# A nanobody against ParM, one mutation at a time

Target, chromosome segregation protein ParM: MNKKNRLSKNQKDALFILALLESKNKTNPVAVTKVRSMVESTRAGVLDPSNFRKGIHMLASRGLIEVGRYKDLSLAMKLTSLGRHDAAKIYRERTGEQLDIKNTEDEQITIFDNKEGLHHDI

Starting nanobody, with residues numbered straight along the chain: QVQLVESGGGLVQAGDSLRLSCAASGRTFSDLDMGWFRQAPGKERERVASIDYDGSLIDYADSVKGRFTISRDNAKRTLYLQMNTLKPEDTAVYYCAAIDDDGNHYWGQGTQVTVSS

Folding the sequences together gives this model.
């Protein structure tokens, strides 16, 4: 019997980055371009932006992330409660550490308030 | 690159409807997230509505919910804004905007909408 919830390498890497940020108490939405940049940094290579974005929308359609926009149309994402379970598994597989799974309200988010959680004040 | 050209603005009476169009040329239209912005005299530009490349995420400013409808036709490479029940406070220059998957922003020249009471 074949499960239809396989994750691509890009999708796994995106979920890992979101889990890593949460492990550092950074739970605000994160720009998709920033997550792609962080994945590129770990691979020392360039990702296809269109393919990466399609993978992000697939994660959202599966309910694993919430996708929305800042006021300037920039696309951003965060883990859902459901997606945190998959992300915690990937985090444990790669780091050997447990990610604390939180029950958070999942909601359809189409607009985020601002980019303050995505920028350092410097 | 992407070039965006708005049309359909004009002078109307309160309660009237207008439909704005935005034609896009250049890069693949179906890769663009798009939106409508407006700027009234002496005010900051504000987002009116946004729509994802495949139409799956649509959002509206509270001031236009239930009156305005954003849509796109990827085959015609065109973004639309249907504006119903127009009010004098909707008077502004309306801009079409797009963002590509690298985060680059593109703007049209704007089209004037004037709603008289």
């Amino acid at each position: 019997m074949n499960k239809k919830n396989r994750l691509s390498k890009n999708q796994k890497d995106a979920l890992f980055i979101l889990a890593l940020l949460e492990s550092k108490n950074k739970t605000n939405p994160v720009a998709v371009t920033k997550v792609r940049s962080m994945v590129e940094s770990t691979r020392a290579g360039v990702l296809d932006p269109s393919n990466f974005r399609k993978g992000i929308h697939m994660l959202a359609s599966r309910g694993l992330i919430e996708v929305g926009r800042y006021k300037d149309l920039s696309l951003a994402m965060k883990l859902t409660s459901l997606g945190r379970h998959d992300a915690a598994k990937i985090y444990r597989e790669r780091t050997g550490e447990q990610l604390d799974i939180k029950n958070t309200e999942d909601e359809q988010i189409t607009i985020f308030d601002n980019k303050e959680g995505l920028h350092h004040d410097i | 690159q992407v070039q965006l050209v708005e049309s359909g603005g004009g002078l109307v009476q309160a309660g009237d409807s207008l439909r704005l169009s935005c034609a896009a040329s250049g890069r693949t239209f179906s890769d663009l997230d798009m939106g409508w912005f407006r700027q009234a005299p002496g005010k900051e530009r504000e987002r009116v509505a946004s729509i994802d490349y495949d139409g799956s995420l649509i959002d509206y400013a509270d001031s236009v919910k239930g009156r305005f409808t954003i849509s796109r036709d990827n085959a015609k490479r065109t973004l639309y804004l249907q504006m119903n029940t127009l009010k004098p406070e909707d008077t502004a220059v309306y801009y079409c905007a797009a963002i590509d998957d690298d985060g680059n922003h593109y703007w049209g020249q704007g089209t004037q909408v004037t709603v008289s009471s």

Every structure and every binding effect described here is inferred by computation; none has been observed in an experiment.

## 1. S50 and Y53, in CDR2

Q: The first variant makes two mutations in CDR2: S to M at position 50 and Y to S at position 53. In the starting design, S50 makes only slight contact with the target's R69 and L73, while Y53 lies against target R53 and H57. What happens when one side chain grows and the other shrinks?

A: Computed binding goes down, and the starting design stays as the working design. The model no longer settles on a reliable placement, so there are no new contacts to read. Losing the aromatic ring beside R53 and H57 may hurt, as may the bulkier methionine, but the pair cannot be separated.

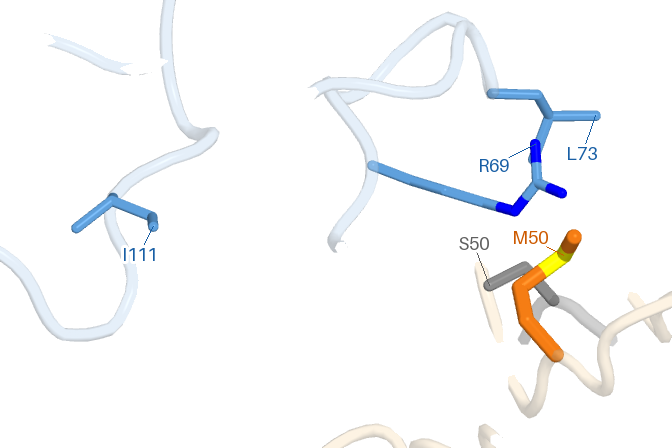
Close-up of S50M, with the old side chain in gray, the new one in orange and target residues R69, L73 and I111 in blue. In every panel, a dashed line is a polar contact in that particular model; only those that persist from model to model count as bonds in the text.

## 2. G35 and I51, beneath the loops

Q: Now G to Y at position 35, in CDR1, together with I to W at position 51, in CDR2. G35 just touches target L73, and I51 has no steady contact with the target. Is there space for two large aromatic residues?

A: This variant scores below the working design, which is kept. Again the model gives no dependable placement. Both mutations add a lot of bulk, which probably disturbs the fit, though the result does not say which one matters more.

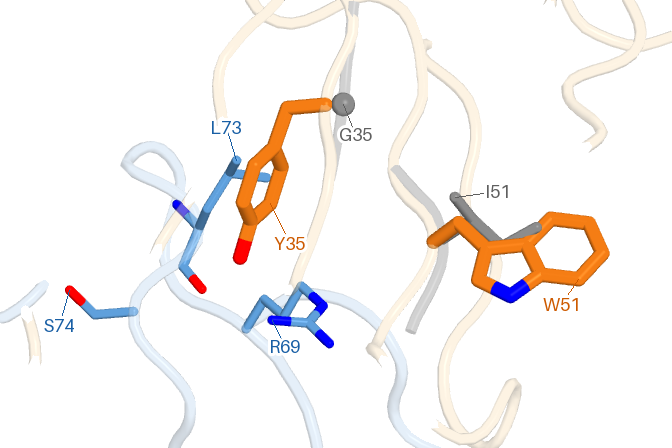
Close-up of G35Y and I51W, laid onto the earlier design's pose, with target residues R69, L73 and S74.

## 3. H105, in CDR3

Q: H to Q at position 105 swaps a ring for a flexible amide. H105 lies against target D72, and its side chain hydrogen-bonds to that residue's backbone. Can glutamine do the same job?

A: Predicted binding is improved, and Q105 joins the working design. Q105 still rests on D72 but now hydrogen-bonds to its side chain. Nearby, the binder's R47 gains hydrogen bonds to the backbone of target Y70 and D72, and F37 now reaches D72. A likely reason is that a polar, uncharged amide suits this polar stretch of the target loop.

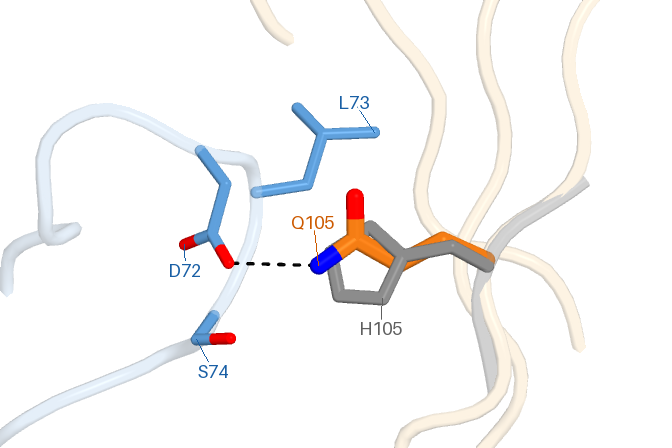
Close-up of H105Q with target residues D72, L73 and S74.

## 4. S50 again, with D101

Q: Next come S to N at position 50 and D to E at position 101, in CDR3. S50 still has only slight contact with target R69 and L73. D101 is busier: its backbone hydrogen-bonds to target R36, its side chain hydrogen-bonds to the backbone of target S50, and it rests on P49. Does one extra carbon in the acid matter?

A: A large predicted loss; the working design stays as it was. No trustworthy placement remains. Glutamate keeps the charge but is longer, which may upset a closely fitted spot, yet S50N could equally be at fault.

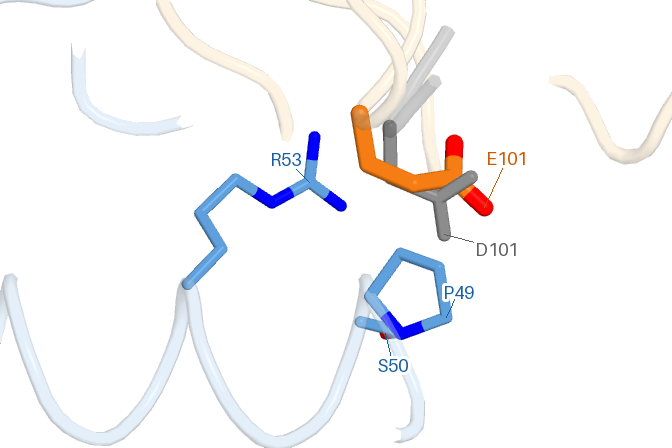
Close-up of D101E with target residues P49, S50 and R53.

## 5. D33, in CDR1

Q: D to N at position 33 keeps the size almost the same and removes the negative charge. D33 forms salt bridges with target R53 and R69 and lies against R69. How much does that charge count?

A: A great deal, it seems: the variant scores far below the working design and is dropped. The model loses its confident placement. The likely reason is that neutral asparagine cannot form a salt bridge with either arginine.

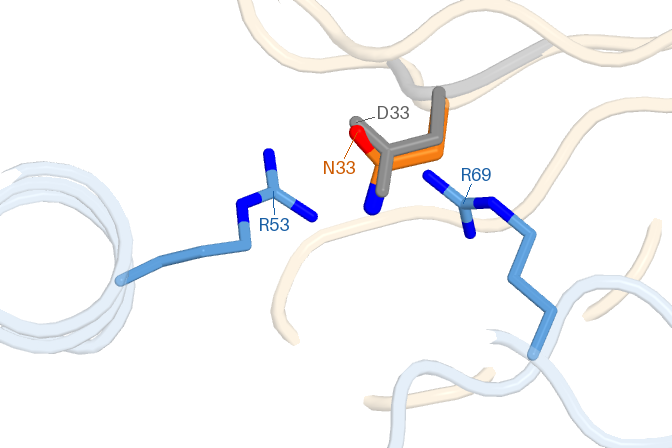
Close-up of D33N, laid onto the earlier design's pose, with target residues R53 and R69.

## 6. D33 once more

Q: What about D to Y at position 33? The aspartate's partners are the same two target arginines, R53 and R69, but tyrosine offers a broad ring that could lie against them. Can a ring stand in for a charge?

A: The mutation is predicted to weaken binding severely, so D33 stays. No reliable set of contacts appears. As with asparagine, the missing negative charge is the simplest explanation, and tyrosine's extra size may add to the trouble.

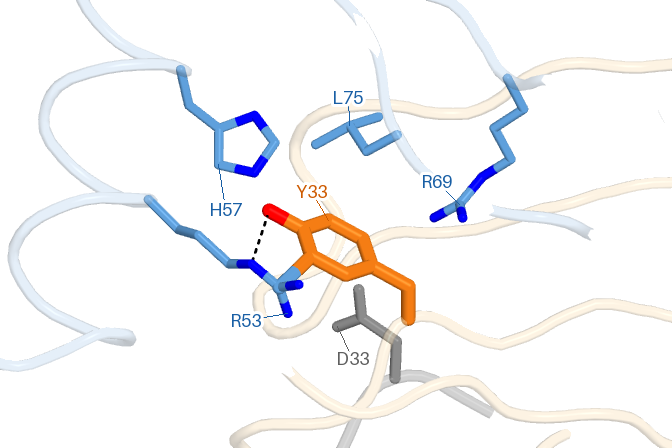
Close-up of D33Y with target residues R53, H57, R69 and L75.

## 7. G35 on its own

Q: G to F at position 35 puts a large hydrophobic ring where there was no side chain at all. G35 only just touches target L73, which is itself hydrophobic. Does the new ring find a partner?

A: Computed binding goes down sharply, and the glycine is kept. The model finds no settled placement, so any contact between F35 and L73 remains unsupported. The probable cause is bulk in a place with little room for it.

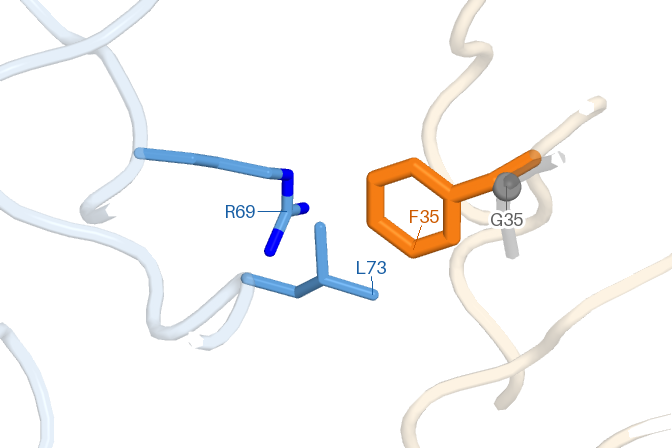
Close-up of G35F with target residues R69 and L73.

## 8. D102, in CDR3

Q: D to E at position 102 is another one-carbon extension of an acid. In the working design, D102 forms a salt bridge with target R36. Will the longer acid hold on to it?

A: Predicted binding is improved, and E102 is carried forward. Surprisingly, the salt bridge with R36 is no longer seen; E102 rests on target P49 instead. The negative charge is still there near R36, but the listed contacts do not really explain the gain.

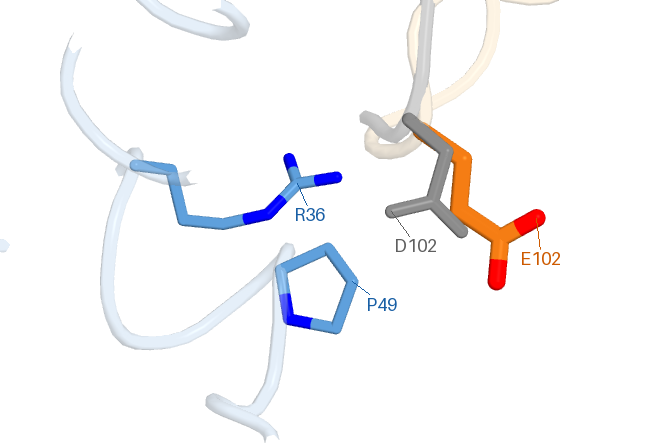
Close-up of D102E, with the old binder laid onto the new pose, and target residues R36 and P49.

## 9. Position 105, back to histidine

Q: With E102 in place, Q to H at position 105 restores the original residue. Q105 now hydrogen-bonds to target D72 and S74 and rests on D72. Does glutamine still earn its place?

A: It appears to, since the histidine variant scores below the working design and Q105 stays. H105 hydrogen-bonds to both the side chain and the backbone of D72, but the contact with S74 is gone. The whole pose also shifts: R47 loses its hydrogen bond to the D72 backbone, and L57 no longer lies against target H57. The amide probably serves D72 and S74 together better than the ring does.

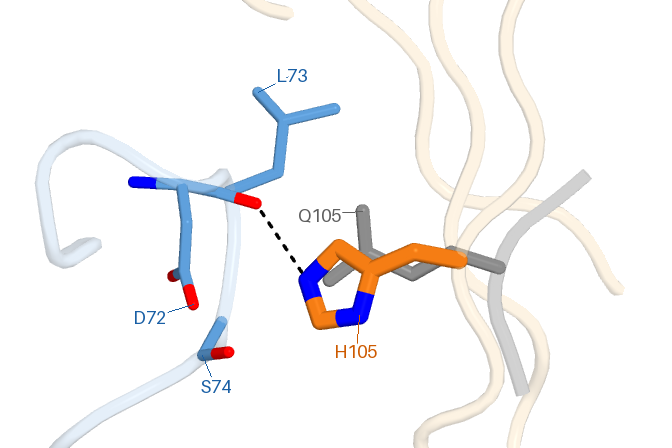
Close-up of Q105H with target residues D72, L73 and S74.

## 10. D31, in CDR1

Q: D to E at position 31 lengthens yet another acid. Here, though, it is the backbone of D31 that hydrogen-bonds to target R53. Should the side chain matter?

A: Predicted binding is essentially unchanged, so the working design keeps D31. The backbone hydrogen bond to R53 survives, although L57 drops its contact with target H57. Since the backbone makes the bond, a change of side chain that keeps the charge likely costs little.

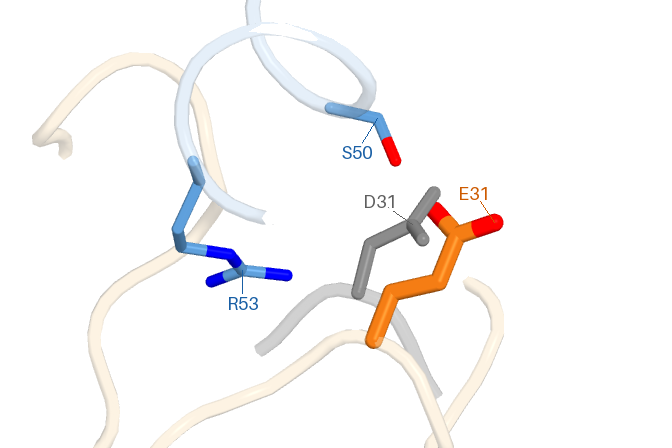
Close-up of D31E with target residues S50 and R53.

## 11. L57, in CDR2

Q: L to I at position 57 rearranges the same number of carbons. L57 lies against target H57. Is one greasy side chain as good as another?

A: Not in this setting: the mutation is predicted to weaken binding, and L57 remains. I57 still lies against H57, but the neighboring D52 loses its hydrogen bond to H57 and its salt bridge with target R69. Those losses may account for the drop, though why the swap would cause them is unclear.

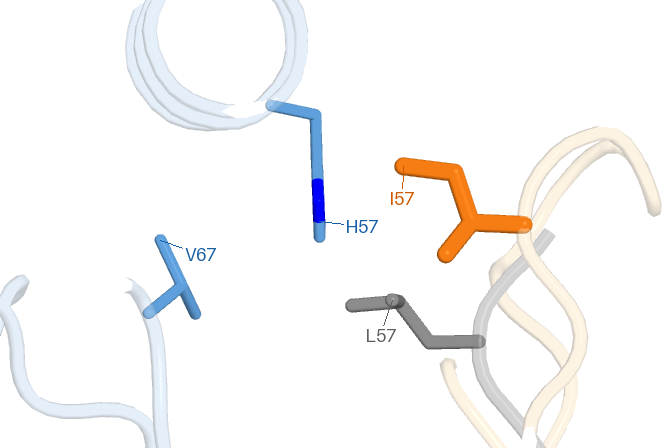
Close-up of L57I with target residues H57 and V67.

## 12. M34 and I99, two hydrophobic positions

Q: This variant combines M to L at position 34, in CDR1, with I to L at position 99, in CDR3. M34 has slight contact with target L73; I99 lies against L73 and S74. What might two leucines change?

A: A large predicted gain, and both leucines enter the working design. L99 now lies against L73 and L75, and Q105 adds a hydrogen bond to the L73 backbone. There are losses too: the D33 salt bridge with R53, the D52 hydrogen bond to H57 and the L57 packing on H57. A better hydrophobic match between L99 and the two target leucines is a plausible reason, but the mutations came together and neither can claim the credit.

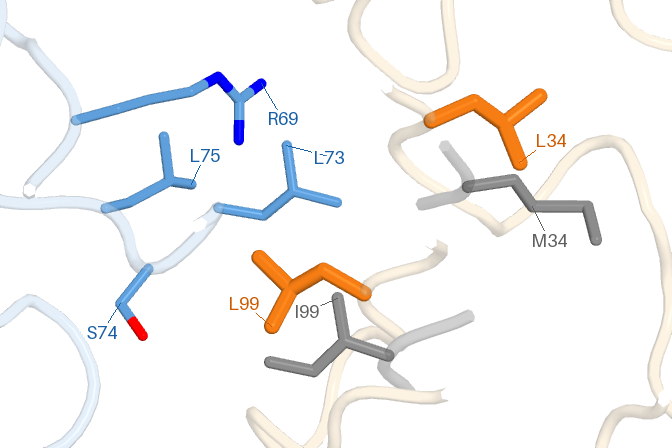
Close-up of I99L and M34L with target residues R69, L73, S74 and L75.

## 13. L57 in the new setting

Q: L to I at position 57 returns. L57 now only grazes target H57, and D52 has already lost its hydrogen bond there. Does the same mutation give the same answer?

A: No; this time the variant scores level with the working design, which keeps L57. I57 grazes H57 just as leucine did. With so little contact at stake, the shape of the side chain probably matters less.

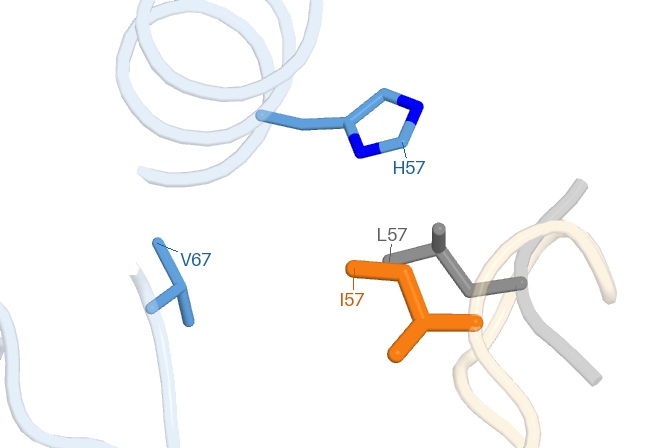
Close-up of L57I with target residues H57 and V67.

## 14. D33 as a leucine

Q: D to L at position 33 tests a hydrophobic side chain. D33 now has its salt bridge with target R69 alone and also lies against it. With one arginine partner gone, is the acid still needed?

A: So it seems, because computed binding goes down by a large margin and D33 is retained. The placement becomes unreliable. Leucine, like asparagine and tyrosine, has no negative charge to offer R69.

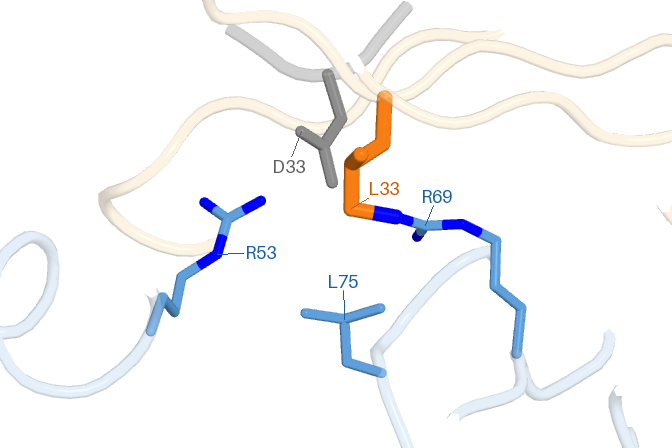
Close-up of D33L with target residues R53, R69 and L75.

## 15. L99 as a tryptophan

Q: L to W at position 99 offers a much larger hydrophobic surface. L99 lies against target L73 and L75. Would more surface mean more grip?

A: The prediction is a heavy loss, and L99 stays. No dependable contacts form. Tryptophan is probably too big for the space that leucine fills.

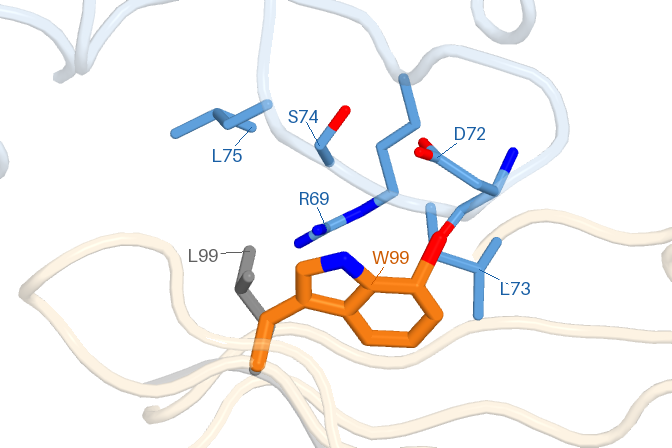
Close-up of L99W with target residues R69, D72, L73, S74 and L75.

## 16. D100, in CDR3

Q: D to N at position 100 removes a negative charge, as at D33. But D100 has only slight contact with target R53. Does the charge count here?

A: Hardly: predicted binding is unchanged, and the working design keeps D100. N100 has the same slight contact with R53. The charge is probably not doing much at so loose a contact.

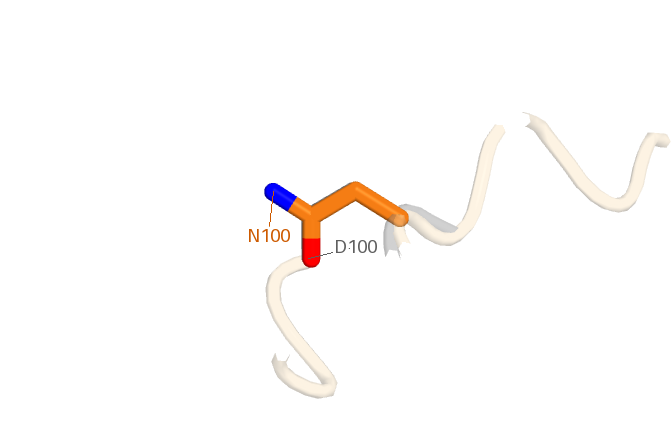
Close-up of D100N, where no target residue is near enough to be drawn.

## 17. D31 and L57 together

Q: D to E at position 31 and L to I at position 57 now arrive as a pair. The backbone of D31 hydrogen-bonds to target R53, and L57 grazes H57. Do they add up to anything?

A: The variant scores about even with the working design, which is left as it is. Both contacts persist. That fits a backbone bond that tolerates the longer acid and a side chain at the edge of the interface.

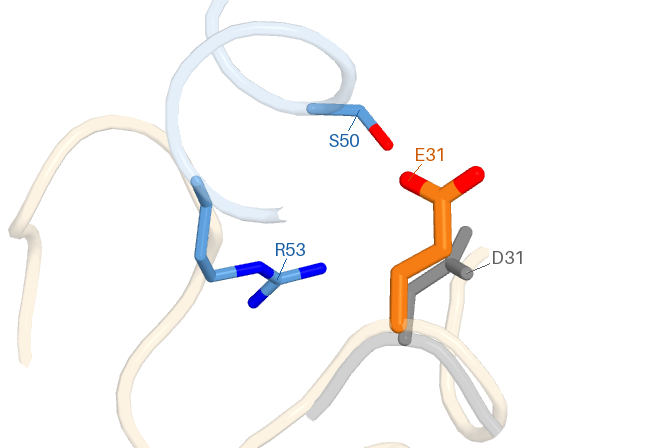
Close-up of D31E with target residues S50 and R53.

## 18. G35 as a serine

Q: G to S at position 35 adds one of the smallest side chains available. G35 still makes only slight contact with target L73. Is a small addition tolerated?

A: It is predicted to weaken binding greatly, and the glycine stays. The model again loses a reliable placement. Since even serine fails here, there is probably little room for any side chain.

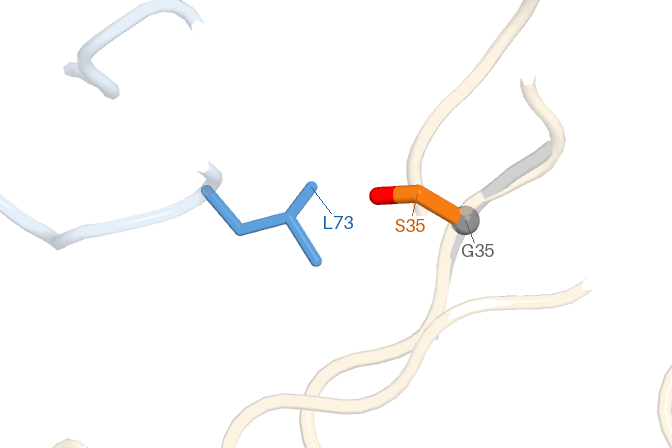
Close-up of G35S with target residue L73.

## 19. Two longer acids, D33 and D101

Q: Finally, D to E at position 33 and D to E at position 101. D33 forms a salt bridge with target R69 and lies against it; the backbone of D101 hydrogen-bonds to R36, and the residue rests on P49 and S50. If the charges stay, does binding stay?

A: Computed binding drops far below the working design, which stands. Yet the contacts look rich. E33 forms salt bridges with both R53 and R69 and hydrogen-bonds to H57, E101 keeps its contacts, S50 of the binder hydrogen-bonds to R69, and Y53 reaches K54. The one listed loss is the salt bridge between binder E44 and target K71, which hardly seems enough to explain so large a fall.

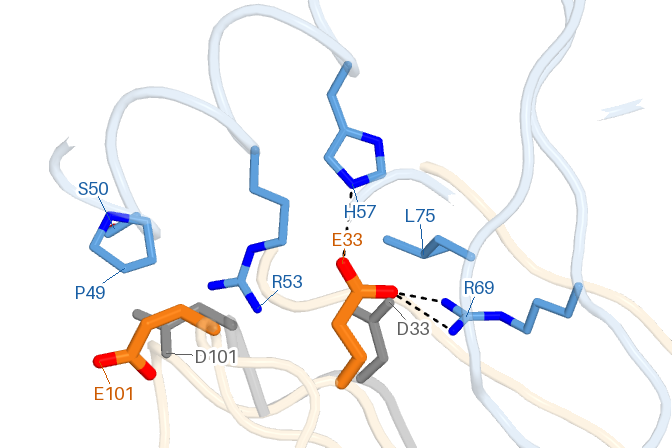
Close-up of D33E and D101E with target residues P49, S50, R53, H57, R69 and L75.

## The final design

The best design overall carries four mutations, M34L, I99L, D102E and H105Q, and scores far above the start in predicted binding.

Final nanobody: QVQLVESGGGLVQAGDSLRLSCAASGRTFSDLDLGWFRQAPGKERERVASIDYDGSLIDYADSVKGRFTISRDNAKRTLYLQMNTLKPEDTAVYYCAALDDEGNQYWGQGTQVTVSS

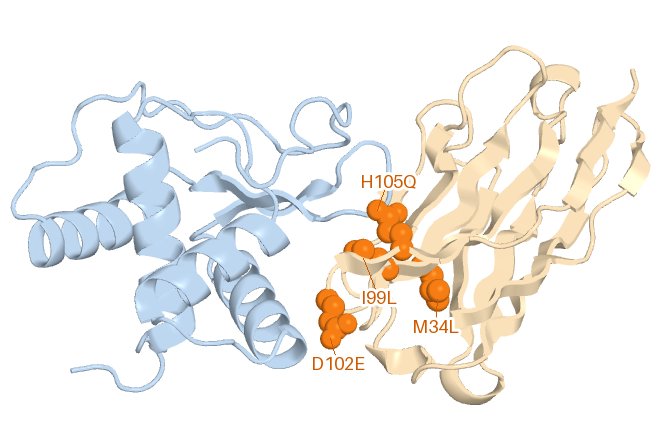
The whole final complex, with the target in pale blue, the binder in pale orange and the side chains that differ from the start as orange spheres.

## What this target wants from a binder

The predictions favor a negative charge at position 33, facing the target's R69 and, in some poses, R53. Asparagine, tyrosine and leucine all fare far worse there. Glutamate does too, but only alongside D101E, so charge may be necessary without being sufficient.

Position 99 favors a mid-sized hydrophobic side chain against target L73 and L75. Leucine arrives in a strongly improved pair with M34L, while tryptophan is best avoided. Position 105 favors glutamine over histidine in both comparisons, with a polar side chain reaching the D72 to S74 loop.

In CDR3, D101 meets R36, P49 and S50. Both variants with glutamate there do far worse, but each carries a second mutation. At position 102, by contrast, glutamate is favored over aspartate.

Keep glycine at position 35: serine and phenylalanine both fare far worse, and tyrosine also loses in a pair. Changes to S50 and Y53 lose as well, though only in combinations, so the warning there is weaker. D31E and D100N look neutral, and L57I depends on its surroundings. The broad lesson is to match charge to the arginines, fit modest hydrophobic groups to the leucines, and avoid bulk where the fit is close.